User: The target is an AA1-like domain-containing protein from Eurotiales.

Target sequence: MQFTNTAALACALFSSIGLAAPRESAWGSVATVQLANDHSGANANVNIPVDGEKRSVQELWGHTAVAEHGLVFASSTQLTAFKQTTSCTFTKGDKVEATLNAQKTWASFGGVVDLCDAYIVCECDL

Starting minibinder sequence: GRLVVVEVPKDIDPTKIVRAFVKLPGTLEPYDSLNPPGKGNRYYIFELDDKELEKAAKDDIVTVWATFQYREGDIIKAAPRIPVIVDLNQ

Computed backbone of the complex, before any changes:
């Protein structure tokens, strides 16, 4: 009677299949987001948890170089420290003002805009 | 177009650079460098559109803002913005 020994050969094949090396999840990390006025050069970085929670732009940047009397003005935004699966979105009401991720790490607002009623959400983009 | 050359800050490993770009006031998109990132270059070259420079200039001067993005482990970081003065009369 003959036996086949098969147990050791399967492990090598499966290690290759799973290695479309997924980028590390950004959940629980901190993204640094810059607002800037490209006309004056004023800019400020703020650390934002990547947790899917909506946060007020005025509360985050209202005491920074891009603020004047607590009103936040910017022409552009940039991810300045981030894990590659990070996605951050600025909204004003129902309108998306800008989205930042590893493929588009910088975005224009189309001129100097008032962001006092804007929100930002940072989350993992799968 | 106008060529602008920017040196990589000395505290950044030039082999880790993943993107170099310049932002012009009033434009929707930045200008990426002509030379590819990640090759260890100490200098990056940008070609800026003459019409966009003329629109952005005040008294034939415009400040443009250079940024280098670089990898540190699984984090990508951007260096502080570097001002570059462009004089359209030169």

All structures and binding effects here come from computation, not measurement.

What happens with glutamate in place of the binder's Asp74?

Model: This candidate ranks about level with the start, which stays the best design so far. Both acidic side chains form a salt bridge from this loop to the target's Lys83. Glutamate also avoids aspartate's close approach to the like-charged target Glu24, with no evident benefit.

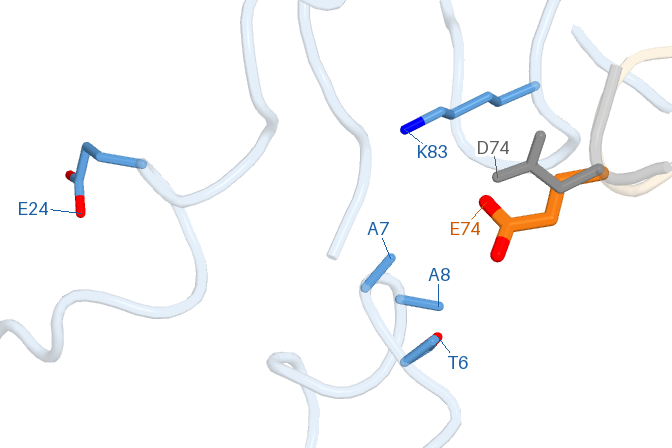
Glutamate (orange) in place of Asp74 (gray), with target residues in blue, including Glu24 and Lys83. The close-ups each come from a single predicted structure, whose polar contacts are dashed; the text follows the consensus of the predictions, so the two can differ.

User: What about valine in place of Ile76?

Model: Predicted binding is essentially unchanged, so isoleucine stays. Either residue, in the binder's fifth strand, rests against the target's Phe82 and shares a backbone hydrogen bond with it. Valine is one carbon smaller but similarly branched, which probably makes it an adequate substitute.

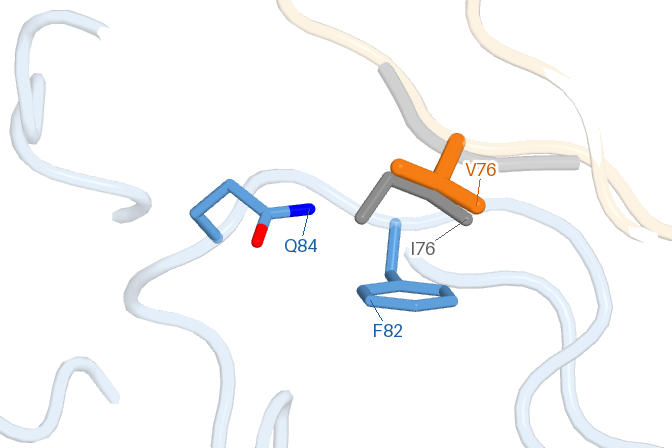
Valine in place of Ile76, beside the target's Phe82 and Gln84.

User: And asparagine in place of Trp65?

Model: That mutation is predicted to weaken binding greatly and is dropped. From the fourth strand, tryptophan hydrogen-bonds to the backbone of the target's Asp38 and lies against its Gly41, whereas asparagine holds no lasting contact. Glycine has no side chain, so it likely leaves a surface that a broad, flat ring can cover and a short amide cannot.

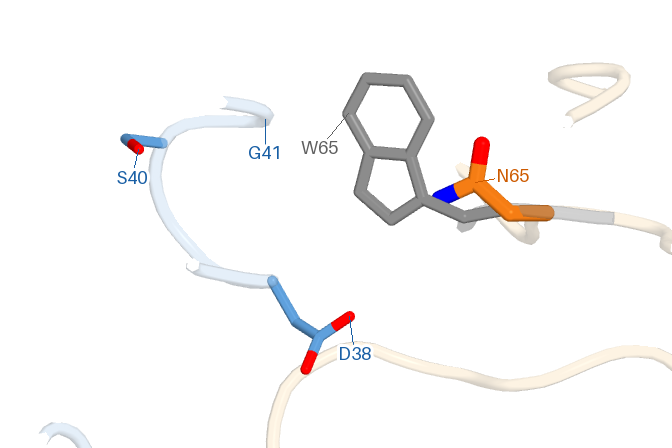
Asparagine in place of Trp65, with the target's Asp38, Ser40 and Gly41.

User: How does serine in place of Leu28 fare?

Model: It is inferior by the score, and leucine stays. This loop leucine only grazes the target's Trp106, Ser108 and Gly110, and serine still grazes the first two. Elsewhere, the binder's Arg81 loses a hydrogen bond to the target's Gln34. That may contribute, but the local contacts do not explain the decline.

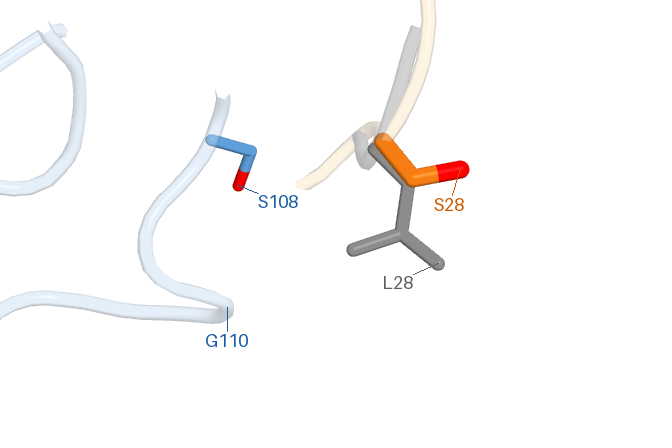
Serine in place of Leu28, near the target's Ser108 and Gly110.

User: What does glutamate in place of Gln69 do?

Model: It is predicted to strengthen binding, and this candidate becomes the best design so far. Glutamine, in the fourth strand, hydrogen-bonds to the target's Gln78 and Thr105. Glutamate keeps only the bond to Thr105 but also fits against that residue, while the binder's Lys23 stops resting on the target's Asp38.

The two side chains are nearly the same size, so charge may be what matters. The binder's Arg19 also bonds to the target's Thr105, and an acid might sit well near that positive group.

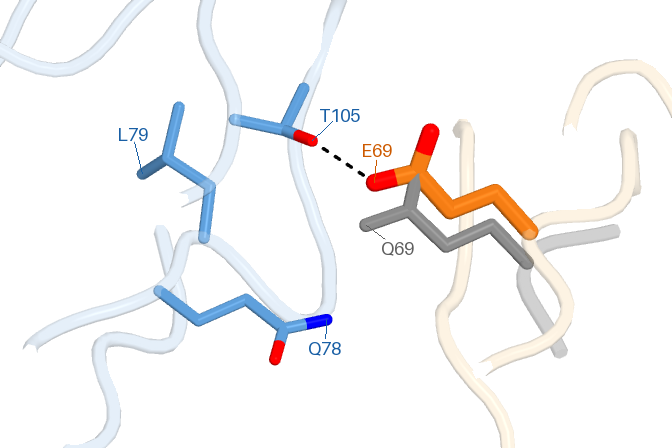
Glutamate in place of Gln69, with the target's Gln78, Leu79 and Thr105.

User: With Glu69 carried forward, what about glutamate in place of Asp74?

Model: The ranking hardly moves, and the mutation is not kept. The loop's salt bridge to the target's Lys83 forms with either acid. The binder's Arg81 gains a contact with the target's Asn43, apparently of little value.

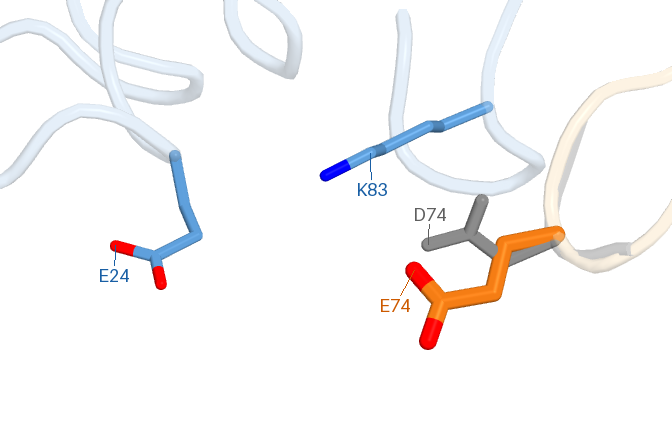
Glutamate in place of Asp74, alongside the target's Glu24 and Lys83.

User: And asparagine in place of Ile76?

Model: By the model, this candidate is about as likely to bind as the best design so far, which stands. In this design isoleucine lies against the target's Phe82 and Gln84. Asparagine keeps the packing and backbone bond with the former and hydrogen-bonds to the latter. The binder's Arg71 also meets Gln84, while its Ile75 and Lys77 lose contact with the target's Ala81. The gains and losses may cancel.

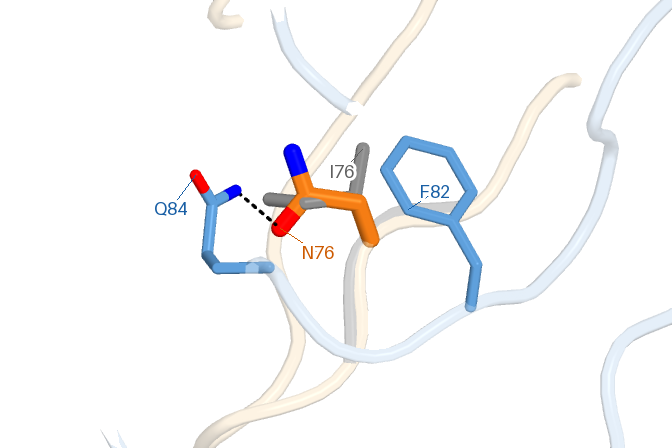
Asparagine in place of Ile76, with the target's Phe82 and Gln84.

User: What comes of threonine in place of Lys23?

Model: It is superior by the score and gives the new best design so far. Just before this mutation, the second-strand lysine hydrogen-bonds to the target's Gln78 and leans on its Trp106. Threonine gives up the bond but keeps the ring contact, and the binder's Thr27 now settles against the same tryptophan. A short, branched side chain suits a strand, and it may leave room for the neighboring loop to close around the ring.

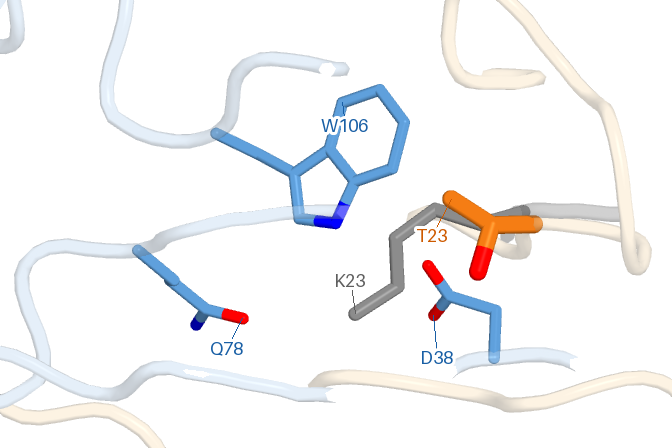
Threonine in place of Lys23, with the target's Asp38, Gln78 and Trp106.

User: Building on Thr23 and Glu69, how does proline in place of Asp74 rank?

Model: About the same, so aspartate is retained. Proline gives up the salt bridge to the target's Lys83 and only brushes that residue, along with its Glu24, Phe82 and Gln84. It also removes a negative charge from beside Glu24, so the lost attraction may be offset by lost repulsion, or neither may count for much.

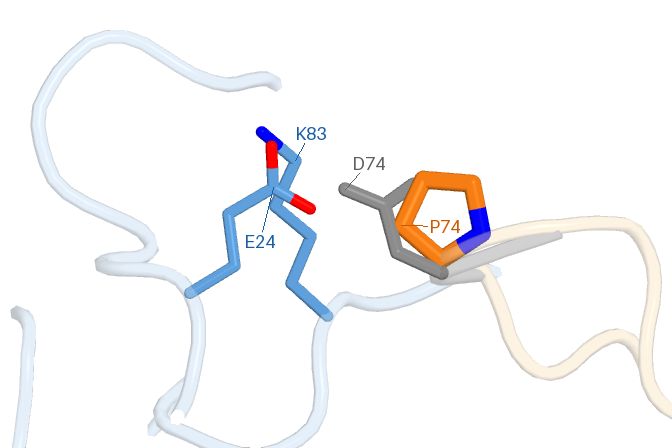
Proline in place of Asp74, near the target's Glu24 and Lys83.

User: What about tryptophan in place of Asp74?

Model: It is comparable by the score and is not adopted. The large ring lies against the target's Glu24, replacing both aspartate's like-charge encounter there and its salt bridge to the target's Lys83. Since such different side chains fare alike, this loop position seems to ask little of size or charge.

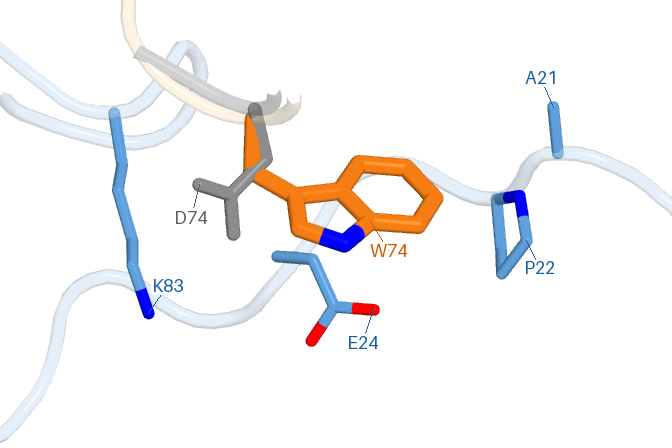
Tryptophan in place of Asp74, with the target's Ala21, Pro22, Glu24 and Lys83.

User: How does leucine in place of Phe21 compare?

Model: Predicted binding holds roughly steady, and phenylalanine stays. Its ring extends from the second strand to meet the target's Trp106, while leucine loses that contact and only skims the target's Thr105. Other binder residues also touch Trp106, which may be why this aromatic pairing is dispensable.

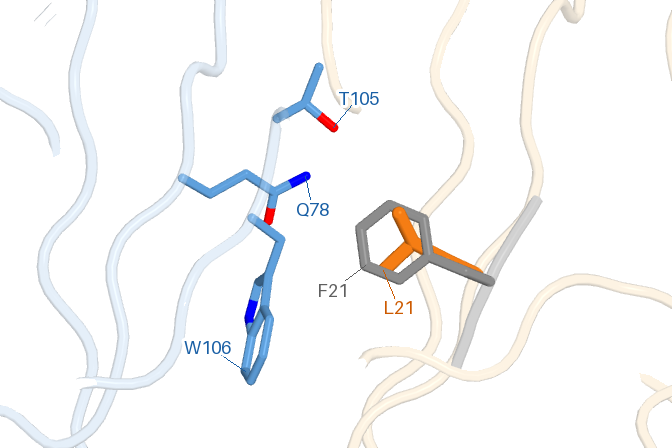
Leucine in place of Phe21, with the target's Gln78, Thr105 and Trp106.

User: And glutamine in place of the binder's Ala78?

Model: This candidate is far less likely to bind, by the model, and is set aside. The fifth-strand alanine sits against the target's Thr80, and their backbones share a hydrogen bond. Glutamine keeps both interactions, adds packing and a hydrogen bond with the target's own Gln78, and bonds to the backbone of the target's Leu79.

These added contacts do not explain the result. Possibly a long side chain crowds the closely paired strands, or burying its amide costs more than the new bonds repay.

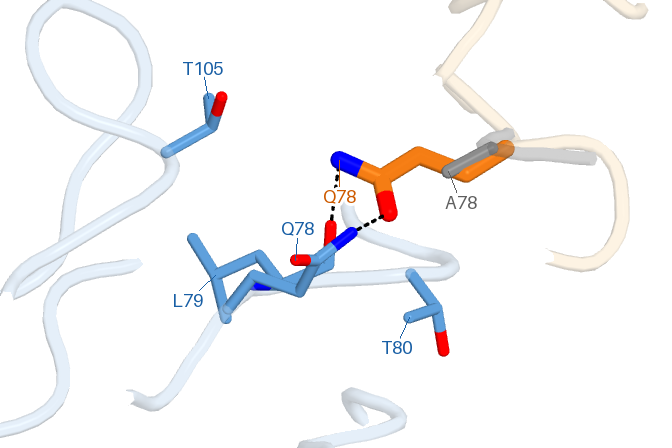
Glutamine in place of the binder's Ala78, with the target's Gln78, Leu79, Thr80 and Thr105.

User: What is the effect of phenylalanine in place of Ile76?

Model: It roughly ties with the best design so far, which is kept. Like isoleucine, it touches the target's Phe82 and Gln84 and makes the backbone bond to Phe82. Nearby, the binder's Ile75 loses its packing against the target's Ala81 and Phe82, and the binder's Lys77 also parts from Ala81. Every residue tried at position 76 preserves the backbone bond, which may matter more than the side chain.

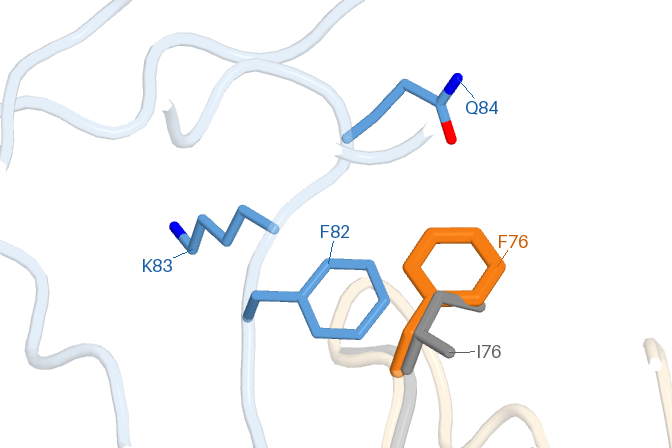
Phenylalanine in place of Ile76, beside the target's Phe82, Lys83 and Gln84.

User: What about threonine in place of Leu28?

Model: The candidate ranks much the same, so leucine remains. Threonine lightly touches the target's Trp106 and Ser108 and loses leucine's faint contact with its Gly110. Serine shows the same pattern yet ranks worse in the starting design, so losing that contact is unlikely to account for serine's result.

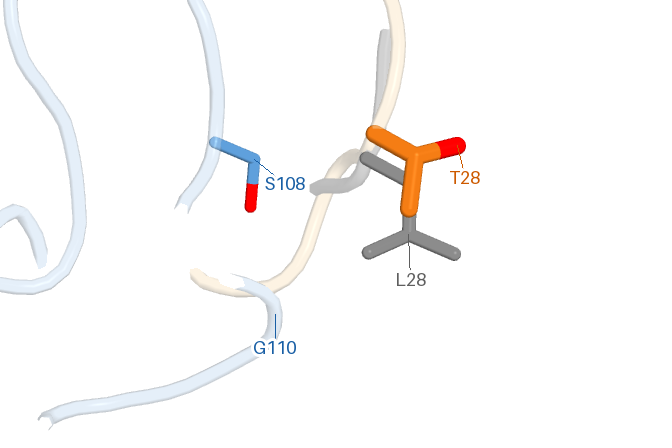
Threonine in place of Leu28, near the target's Ser108 and Gly110.

User: How does arginine in place of Glu69 turn out?

Model: It ranks far worse, and glutamate stays. Arginine keeps glutamate's hydrogen bond and packing with the target's Thr105, and adds hydrogen bonds to the target's Gln78 and the backbone of its Leu79 and Thr105. More bonds evidently do not ensure a better rank. The acid outranks both the neutral amide and the base, suggesting that this site prefers negative charge, although arginine's bulk could also hurt.

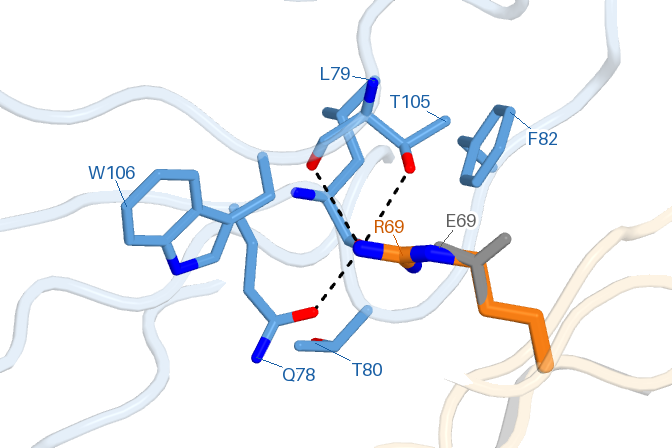
Arginine in place of Glu69, with target residues including Gln78, Leu79, Thr105 and Trp106.

User: Now that Thr23 is present, what does glutamate in place of Asp74 do?

Model: It makes no appreciable difference by the score and is left out. Here glutamate stays close to the target's negative Glu24 and lacks aspartate's salt bridge to the target's Lys83. Losing the attraction without relieving the repulsion seems to cost little, which suggests that the bridge is a minor contributor.

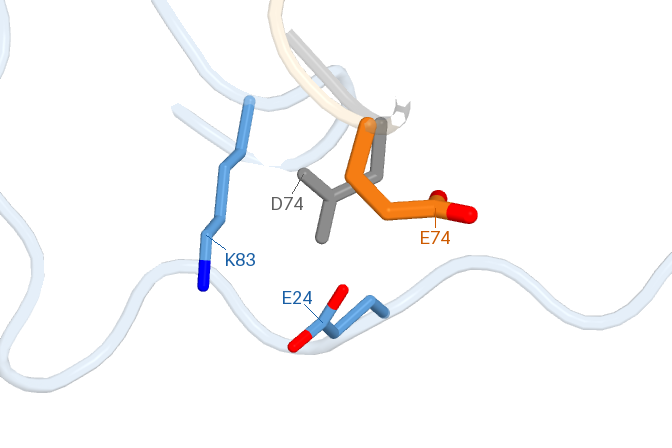
Glutamate in place of Asp74, shown with the target's Glu24 and Lys83.

User: And glutamate in place of Leu28?

Model: Binding is predicted to stay about the same, and the best design so far is unchanged. Glutamate makes the same glancing contacts as leucine with the target's Trp106, Ser108 and Gly110. With so little engagement, its charge can probably remain in water.

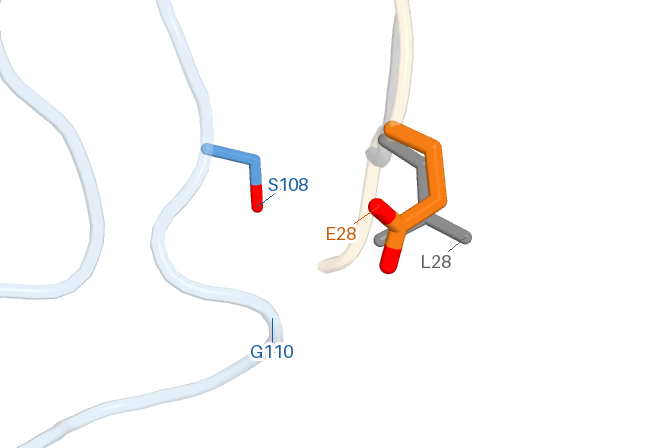
Glutamate in place of Leu28, beside the target's Ser108 and Gly110.

User: What happens with alanine in place of Thr27?

Model: The two designs rank about equally, so threonine is kept. This loop threonine rests on the target's Trp106, and its backbone hydrogen-bonds to the target's Ser108. Alanine has only marginal contact with either. These interactions therefore look dispensable, which casts doubt on Thr27's packing as the reason Thr23 ranks better than lysine.

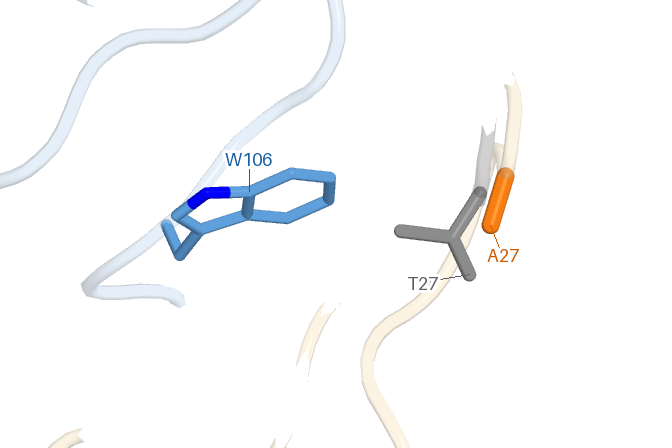
Alanine in place of Thr27, next to the target's Trp106.

User: Which design is best overall?

Model: The one with glutamate in place of Gln69 and threonine in place of Lys23. It ranks far better than the start, and its interface is predicted with confidence.

Its sequence: GRLVVVEVPKDIDPTKIVRAFVTLPGTLEPYDSLNPPGKGNRYYIFELDDKELEKAAKDDIVTVWATFEYREGDIIKAAPRIPVIVDLNQ

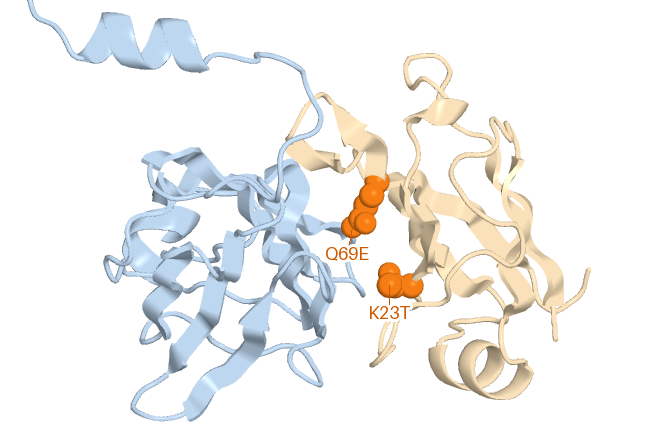
The whole final complex, with the target pale blue, the binder pale orange and the changed side chains, Thr23 and Glu69, as orange spheres.

User: What does this target want from a binder?

Model: The predictions favor a binder strand that pairs with the target's backbone, binder position 76 with Phe82 and position 78 with Thr80. Position 78 does far better with small alanine than with glutamine, while position 76 accepts aliphatic, aromatic or polar side chains.

They also favor a broad tryptophan ring at binder position 65, covering the target's Gly41 and bonding to its Asp38 backbone, and an acidic glutamate at 69, against the target's Thr105. At 23, beside the target's Trp106, compact threonine is preferred to lysine. Binder positions 21 and 27 each tolerate a smaller side chain, and 74 accepts every replacement tried.

The changes to avoid, by these predictions, are asparagine at 65, arginine at 69, glutamine at 78 and, less severely, serine at 28. The arginine and glutamine both add hydrogen bonds yet rank far worse, so suitable size and charge appear to matter more here than extra contacts.